Student: The target is RPL23A, the 60S large subunit ribosomal protein L23.e.

Target sequence: MSKAAVGTKFRMTLALPVGAVMNCADNSGAKNLFVIAVHGIGARLNRLPAAAAGDMVVASVKKGKPELLMPAVVVRQRKPWRRRDGVFLYFEDNAGVIVNPKGEMKGSAITGPVAKECADIWPRIASNAGTVV

Starting minibinder: DIVILNYDEFKKYISERFSEDKVEKLIKRFEENGQAHTWYKKDGRNILLLFMEDDGLIYAMPFRYKEGDEDDN

In silico complex, binder last:
């Protein structure tokens, strides 16, 4: 049993560039989330801004006006990443959930597992997760 | 960083940063949809600035979007 390291984020392999599509894993009624922009990416140059599990993005949802954008948090990524203990993990899909600016989910339930890296950052997502991996 | 504003602060915030024409469009879109967004550059990076209402407050949220070698004018 160990205490979590406060203020230290272990680097994750980025999985979802701008332009990617992920499943909506919540029960808000959205099916797909189209990644438009990524929050919190530093000054480091990648070919595109990209997100990993636990990152907040802005996503487009097809319903209604095309200019309505929603914050969302990535809960699963297909791209494998390395954890601090040296284990590599991956999910079978890329998925996210819609949140308000405070990180509270629009839906009340999450389909499928949630990465621990996401649950550790987002308490409201963790509380709605059936399984955290 | 996310900035939290009331409505008067929101109007001042956008008026200090954007042209009068853009301010009018942002206010109109925000009043119609409870949200609005705009684009700008900061330190060579393209930023999407999203404004959303929640619980009577307005959240100004910056996100990085597509990086390119070409500037959008």
């Amino acid at each position: 049993m160990s205490k979590a390291a406060v203020g230290t984020k272990f680097r994750m392999t980025l999985a979802l560039p701008v332009g990617a599509v992920m499943n909506c894993a919540d029960n808000s009624g959205a099916k797909n989330l189209f990644v438009i922009a990524v929050h919190g990416i530093g000054a480091r140059l990648n070919r595109l801004p990209a997100a990993a599990a636990g990152d907040m993005v802005v996503a487009s949802v097809k319903k209604g006006k095309p200019e309505l954008l929603m914050p969302a948090v990535v809960v699963r990524q297909r791209k494998p990443w390395r954890r601090r203990d040296g284990v590599f993990l991956y999910f079978e899909d890329n998925a996210g959930v819609i949140v308000n600016p405070k990180g509270e989910m629009k839906g009340s339930a999450i389909t499928g597992p949630v990465a621990k890296e996401c649950a550790d950052i987002w308490p409201r997502i963790a509380s709605n997760a059936g399984t955290v991996v | 960083d996310i900035v939290i504003l009331n409505y008067d602060e929101f109007k001042k915030y956008i008026s200090e940063r954007f042209s009068e024409d853009k301010v009018e469009k942002l206010i109109k879109r925000f009043e119609e949809n409870g949200q609005a967004h705009t684009w700008y550059k900061k330190d060579g990076r393209n930023i999407l600035l999203l404004f959303m209402e929640d619980d009577g407050l307005i959240y100004a949220m910056p996100f990085r979007y597509k990086e390119g070698d070409e500037d959008d004018n």

Tutor: All structures and binding outcomes here are computed predictions rather than measurements.

Student: The first candidate is Gln35Phe. The binder's Gln35 rests against target Leu68 and hydrogen-bonds to the backbone of Leu69. What happens?

Tutor: The change is predicted to weaken binding. Phenylalanine only grazes target Glu67 and Leu68. Its ring cannot replace the hydrogen bond, which probably explains the loss.

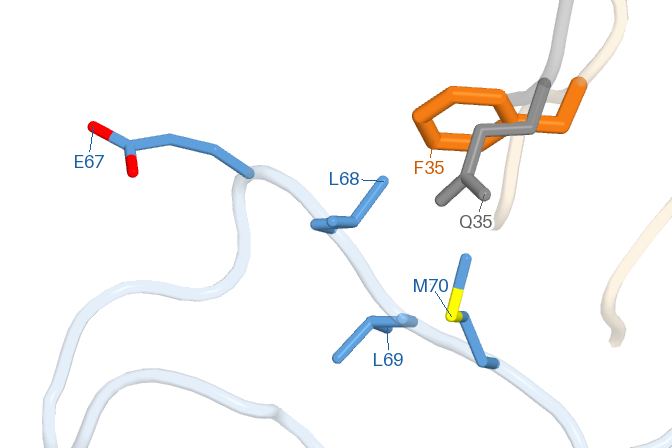
Gln35Phe near target Leu68 and Leu69, with the old side chain gray, the new one orange and target residues blue. Throughout, dashed lines are the polar contacts of just the one model drawn; the text goes by what most predictions agree on, which may be fewer bonds.

Student: What about Gln35Val, replacing the same glutamine with something smaller?

Tutor: That is also expected to reduce affinity. Valine hardly reaches target Glu67 and Leu69, and the hydrogen bond is again missing. Both a large and a small hydrophobic residue fall short, suggesting that the polar amide matters. The starting sequence remains the working design.

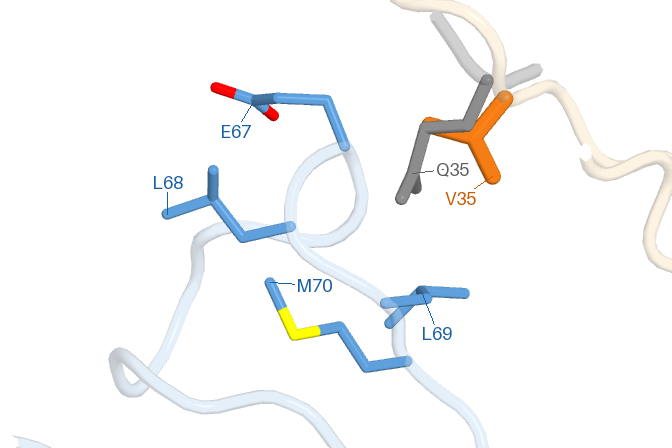
Gln35Val beside target Glu67, Leu68 and Leu69.

Student: Next come Phe63Val and Arg64Asn. Phe63 contacts target Ala37, Val38, His39, Met56, Val57 and Val58. Arg64 pairs backbone to backbone with target Val38, touches Ile41 and hydrogen-bonds to the Gly42 backbone.

Tutor: This candidate is predicted to bind more weakly. Valine misses target Met56 and Val57, while asparagine keeps neither hydrogen bond. Either loss could be responsible.

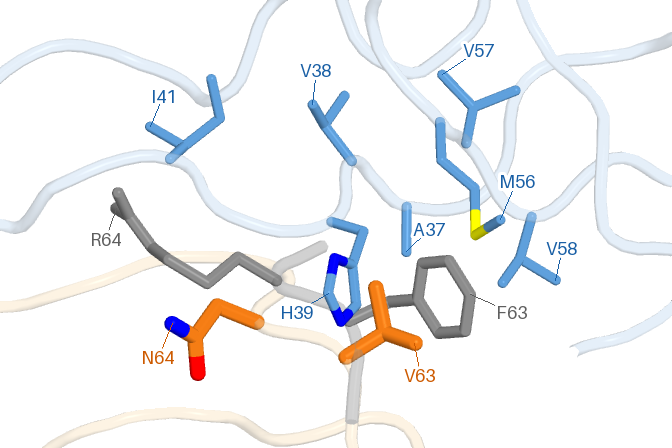
Phe63Val and Arg64Asn with target Val38, Ile41, Met56 and Val57.

Student: And Glu67Asn? This binder loop residue only brushes target Leu48 and Pro49.

Tutor: It is predicted to be tolerated, with no clear gain, so it is not kept. Asparagine hydrogen-bonds to the backbone of target Leu45 and Arg47, but such bonds may merely replace ones made with water.

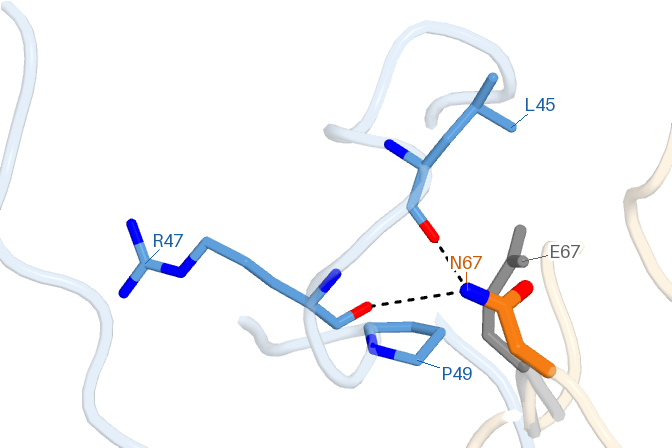
Glu67Asn near target Leu45, Arg47 and Pro49.

Student: How do Met52Val and Tyr59Val fare together? Met52 lies against target Pro71 and Pro101, and Tyr59 against target Pro101 and Lys102.

Tutor: They are predicted to be severely damaging. Each valine reaches only target Pro101. The longer originals probably bridge neighboring parts of the surface, though their separate contributions are unresolved.

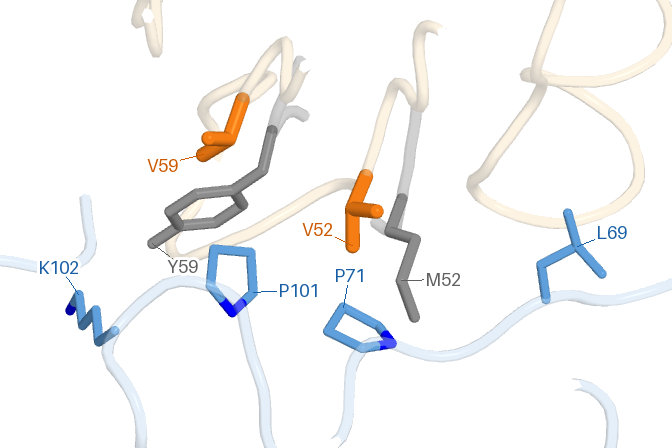
Met52Val and Tyr59Val with target Pro71, Pro101 and Lys102.

Student: Consider Asn33Tyr with Phe63Tyr. Asn33, on a binder helix, touches target Leu68, while Phe63 covers the target strands around Val38 and Met56.

Tutor: The pair is expected to reduce affinity. Tyr33 still meets target Leu68, but Tyr63 loses target Met56. A hydroxyl may suit that largely nonpolar patch poorly, although the helix change could also contribute.

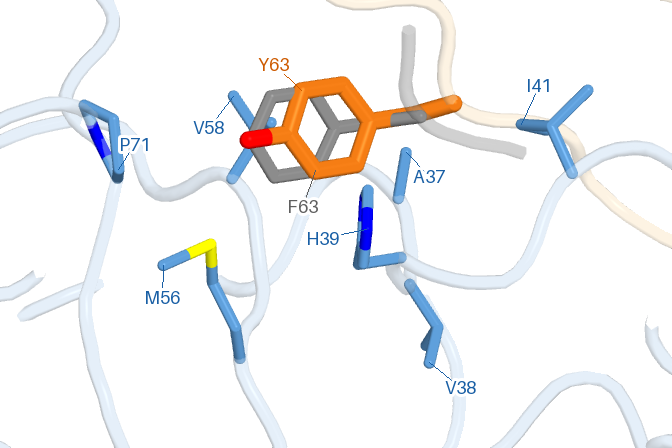
Phe63Tyr among target Ala37, Val38, His39, Met56 and Val58.

Student: What of Asp54Glu with Asp69Ile? Asp54 forms a salt bridge with target Lys102, and Asp69, in a binder loop, has no lasting contact.

Tutor: Together they are predicted to strengthen binding, and both enter the working design. Glu54 hydrogen-bonds to target Asn100 and lies against it and Lys102, despite the like charge of Glu104 nearby. Its extra reach plausibly helps. Binder Ile69 has no persistent partner in this structure, so its share is unclear.

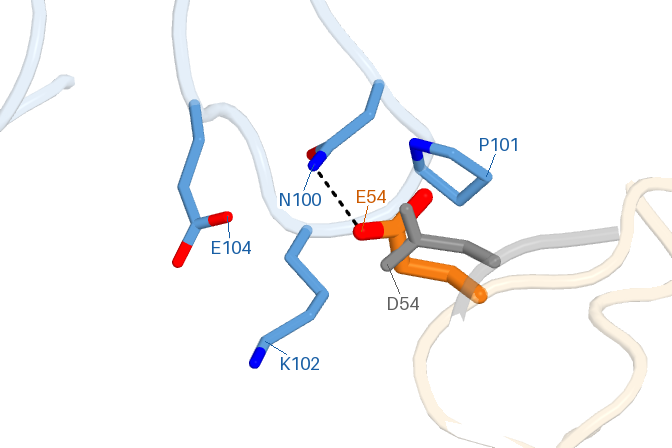
Asp54Glu beside target Asn100, Lys102 and Glu104.

Student: Trp39Phe alters a binder strand residue that makes no regular contact with the target. Does it matter?

Tutor: It is predicted to be advantageous and is carried forward. Phenylalanine makes no regular contact either, but binder Ile69 now meets target Ile36, while binder Gln35 slips off target Leu68. The smaller ring might let the binder settle differently, though the contacts give no direct explanation.

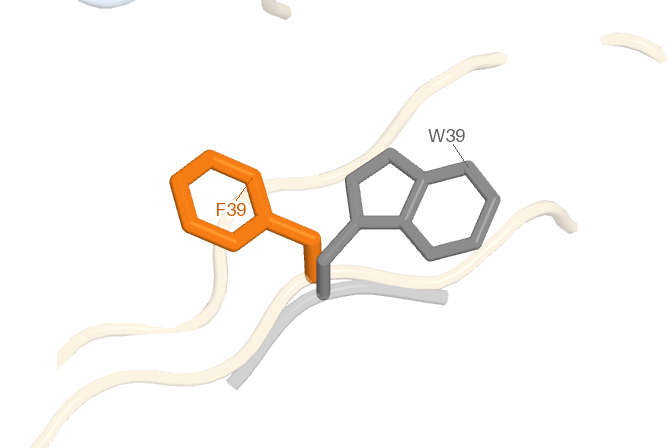
Trp39Phe, with no target residue close enough to be drawn.

Student: Now Arg64Pro. In the working design, Arg64 has its backbone bond to target Val38, hydrogen-bonds to the Arg47 backbone and touches Pro49.

Tutor: Proline is predicted to weaken binding greatly. It only skims target residues Ala37 through Gly40, and both hydrogen bonds vanish. Proline has no backbone NH and restricts the chain's shape, so it likely disrupts the pairing between binder and target strands.

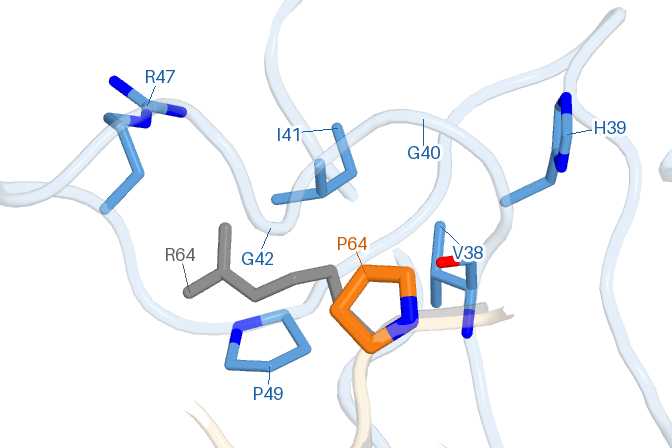
Arg64Pro with target Val38, Arg47 and Pro49.

Student: What about Leu48Ile plus Tyr59Trp? Binder Leu48 touches target Ala37 and Leu69, and Tyr59 sits against target Pro101 and Lys102.

Tutor: That candidate is predicted to bind more weakly. Tryptophan retains both partners, whereas isoleucine loses target Leu69. Branching nearer the backbone may cost reach, but the bulkier ring could also be at fault.

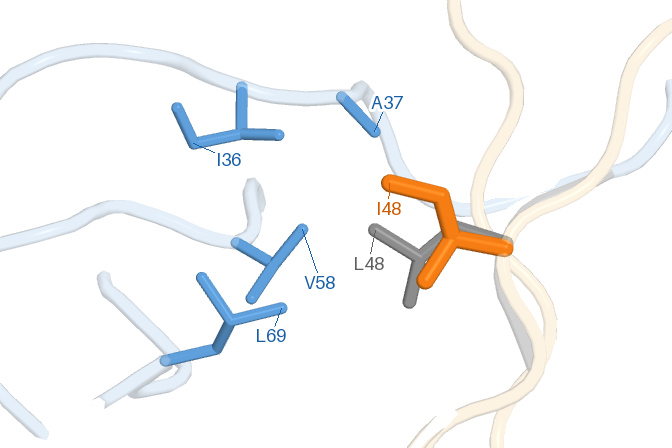
Leu48Ile near target Ala37, Val58 and Leu69.

Student: Phe63Thr comes alone, replacing the ring that spans target Ala37 to His39 and Met56 to Val58.

Tutor: It is expected to reduce affinity sharply. Like valine, threonine loses target Met56 and Val57. This change isolates the position and suggests that a large nonpolar side chain is needed to cover both target strands.

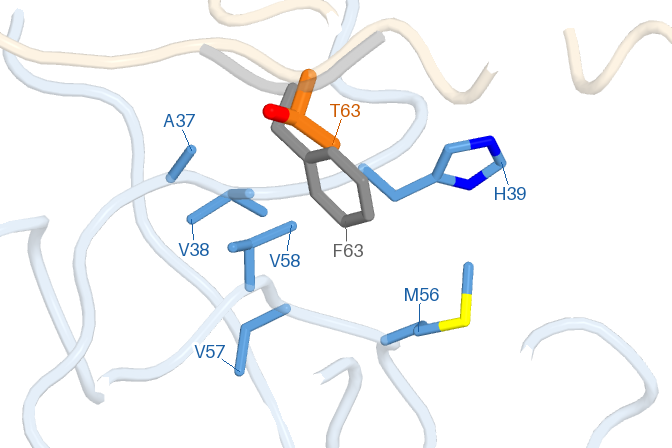
Phe63Thr facing target Val38, Met56, Val57 and Val58.

Student: Then Glu54Gly with Arg64Glu. Glu54 engages target Asn100, Pro101 and Lys102, and Arg64 engages target Val38, Arg47 and Pro49.

Tutor: The combination is predicted to be damaging. Glycine gives up all those contacts. Glu64 keeps the backbone bond to target Val38 and the Pro49 contact, but loses the bond to Arg47. The surviving strand pairing may be why this is milder than proline.

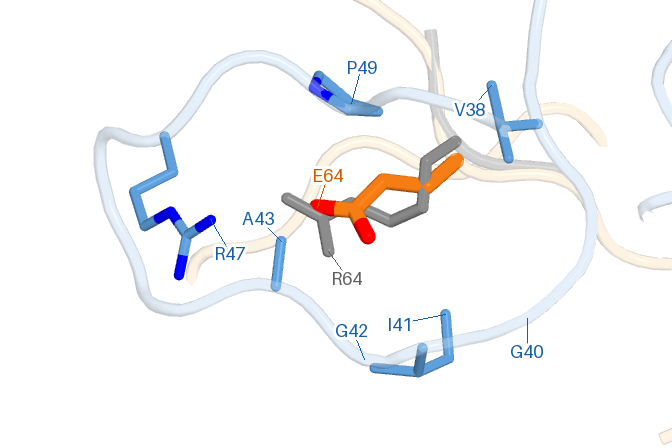
Arg64Glu alongside target Val38, Arg47 and Pro49.

Student: How about Leu50Lys and Ile69Gln? Leu50 leans on target Pro71, and Ile69 on target Ile36.

Tutor: These are predicted to weaken binding. Lysine leaves Pro71 for target Leu69 and bonds to its backbone, while binder Gln35 loses its own bond there. Gln69 makes only glancing contact with target Val18 and Ile36. Trading hydrophobic contacts for polar groups seems a poor exchange, though neither change is seen alone.

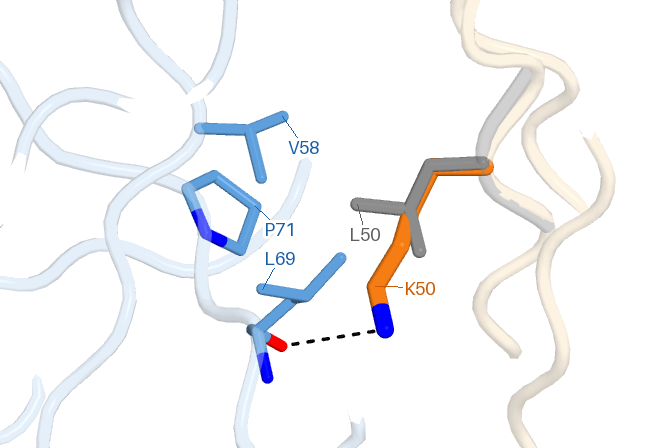
Leu50Lys with target Val58, Leu69 and Pro71.

Student: Glu54Asp restores the original residue, replacing the glutamate that hydrogen-bonds to target Asn100. What follows?

Tutor: The reversal is expected to reduce affinity. Aspartate regains the salt bridge to target Lys102 but loses Asn100, and binder Ile69 parts from target Ile36. This supports a benefit from glutamate itself, probably through its extra methylene group.

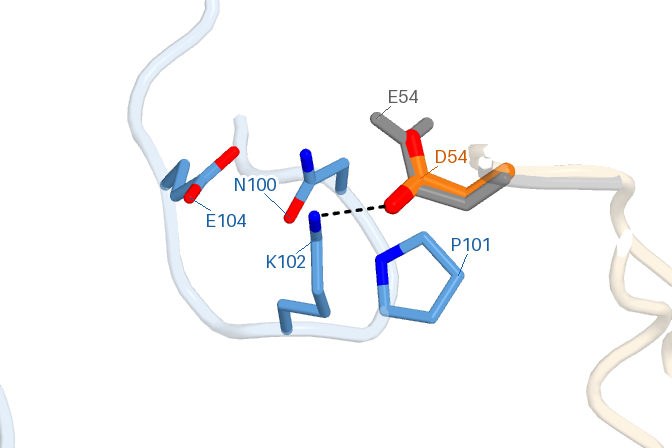
Glu54Asp near target Asn100, Pro101 and Lys102.

Student: Next are Glu24Lys, on a binder helix, and Leu49Thr, on a binder strand. Neither original residue consistently touches the target.

Tutor: They are predicted to be tolerated, leaving binding about the same, and are not adopted. The replacements also lack stable contacts, which may be why they matter little.

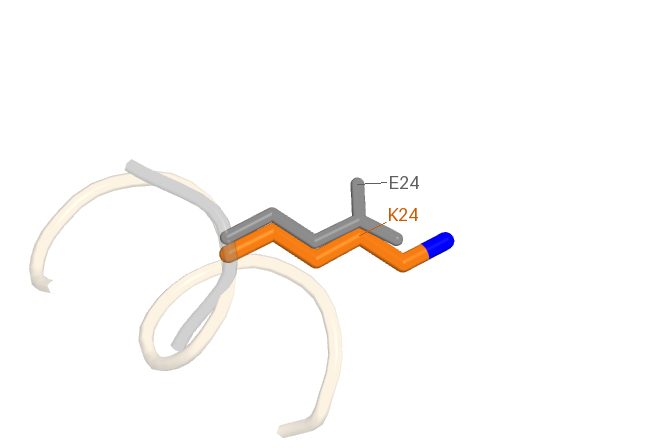
Glu24Lys, with no target residue near enough to show.

Student: And Thr38Ile with Leu57Lys? Both lie on binder strands, also without lasting target contacts.

Tutor: This candidate is predicted to bind more tightly and becomes the working design. Neither new residue engages the target, but binder Phe39 gains target Ile36, and binder Ile69 gains target Phe34. An indirect effect on the binder's fold is plausible, with no way to credit one change.

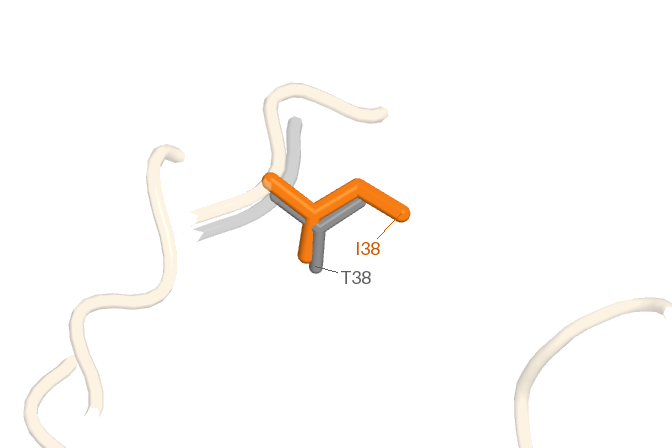
Thr38Ile, with no target residue within drawing distance.

Student: What does Tyr65Leu do? This binder loop tyrosine only lightly touches target Val18, Ile36, Ala37 and Pro49.

Tutor: It is predicted to be highly damaging. Leucine settles against target Ile36 and Ala37, but binder Phe39, Leu48 and Ile69 lose target Ile36, Ala37 and Val18, respectively. Tyrosine may help position its neighbors, a role its own faint contacts would conceal.

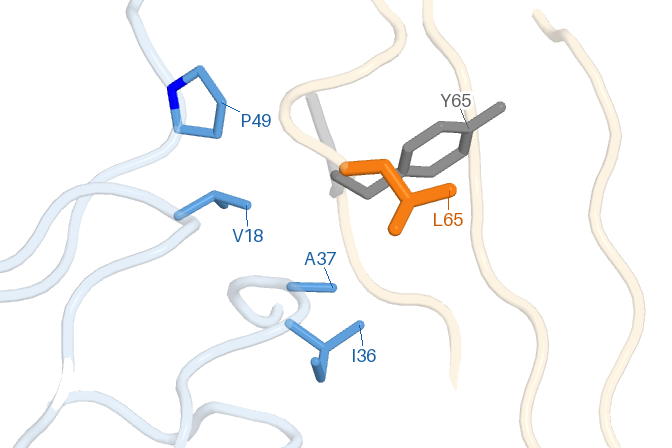
Tyr65Leu among target Val18, Ile36, Ala37 and Pro49.

Student: Consider Phe39Trp with Ile69Leu. Phe39 touches target Ile36, and Ile69 reaches target Val18, Phe34 and Ile36.

Tutor: The pair is predicted to be tolerated, without a gain, so the working design stands. Tryptophan contacts target Ile36 and Pro66, while leucine keeps Val18 and Ile36 but loses Phe34. The effects may offset each other, or phenylalanine's earlier advantage may depend on its surroundings.

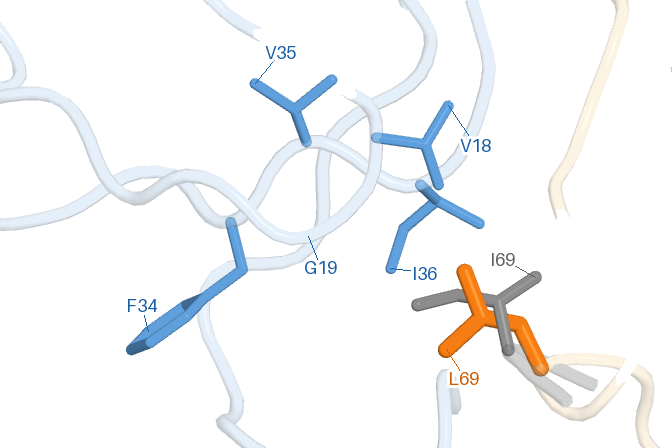
Ile69Leu beside target Val18, Phe34 and Ile36.

Student: Which design is best overall?

Tutor: The one carrying Thr38Ile, Trp39Phe, Asp54Glu, Leu57Lys and Asp69Ile. It is predicted to bind far more tightly than the start, and its interface is modelled with confidence.

Final sequence: DIVILNYDEFKKYISERFSEDKVEKLIKRFEENGQAHIFYKKDGRNILLLFMEEDGKIYAMPFRYKEGIEDDN

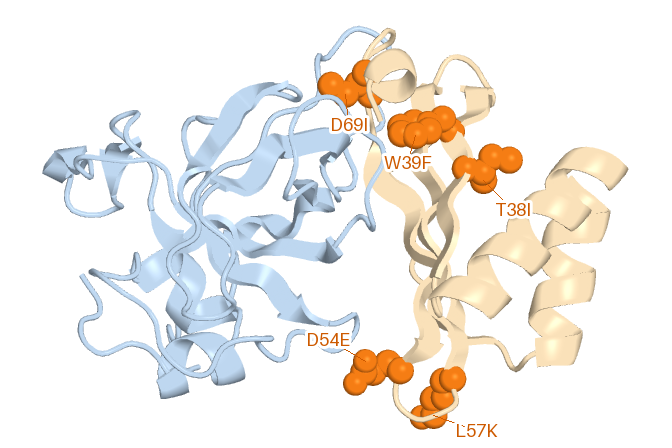
The final complex, with the target pale blue, the binder pale orange and side chains that differ from the start as orange spheres.

Student: So what does this target want from a binder?

Tutor: The predictions favor a largely hydrophobic sheet face with a paired strand. Binder Phe63 supplies a large nonpolar ring across the target strands bearing Val38 and Met56, and binder Arg64 bonds backbone to backbone with target Val38. Binder Leu48, Leu50, Met52 and Tyr59 provide hydrophobic or aromatic side chains long enough to cover target Ala37, Val58, Pro71 and Pro101.

Around that core, they favor polar groups with suitable reach: Gln35 for the target's Leu69 backbone, and Glu54 for target Asn100. In the binder's loop, they favor keeping Tyr65 and, more tentatively, a hydrophobic residue at 69 facing target Val18 and Ile36.

They argue against proline at binder position 64, small residues at 63, leucine at 65, shortening 52 and 59 together, and hydrophobic replacements for Gln35.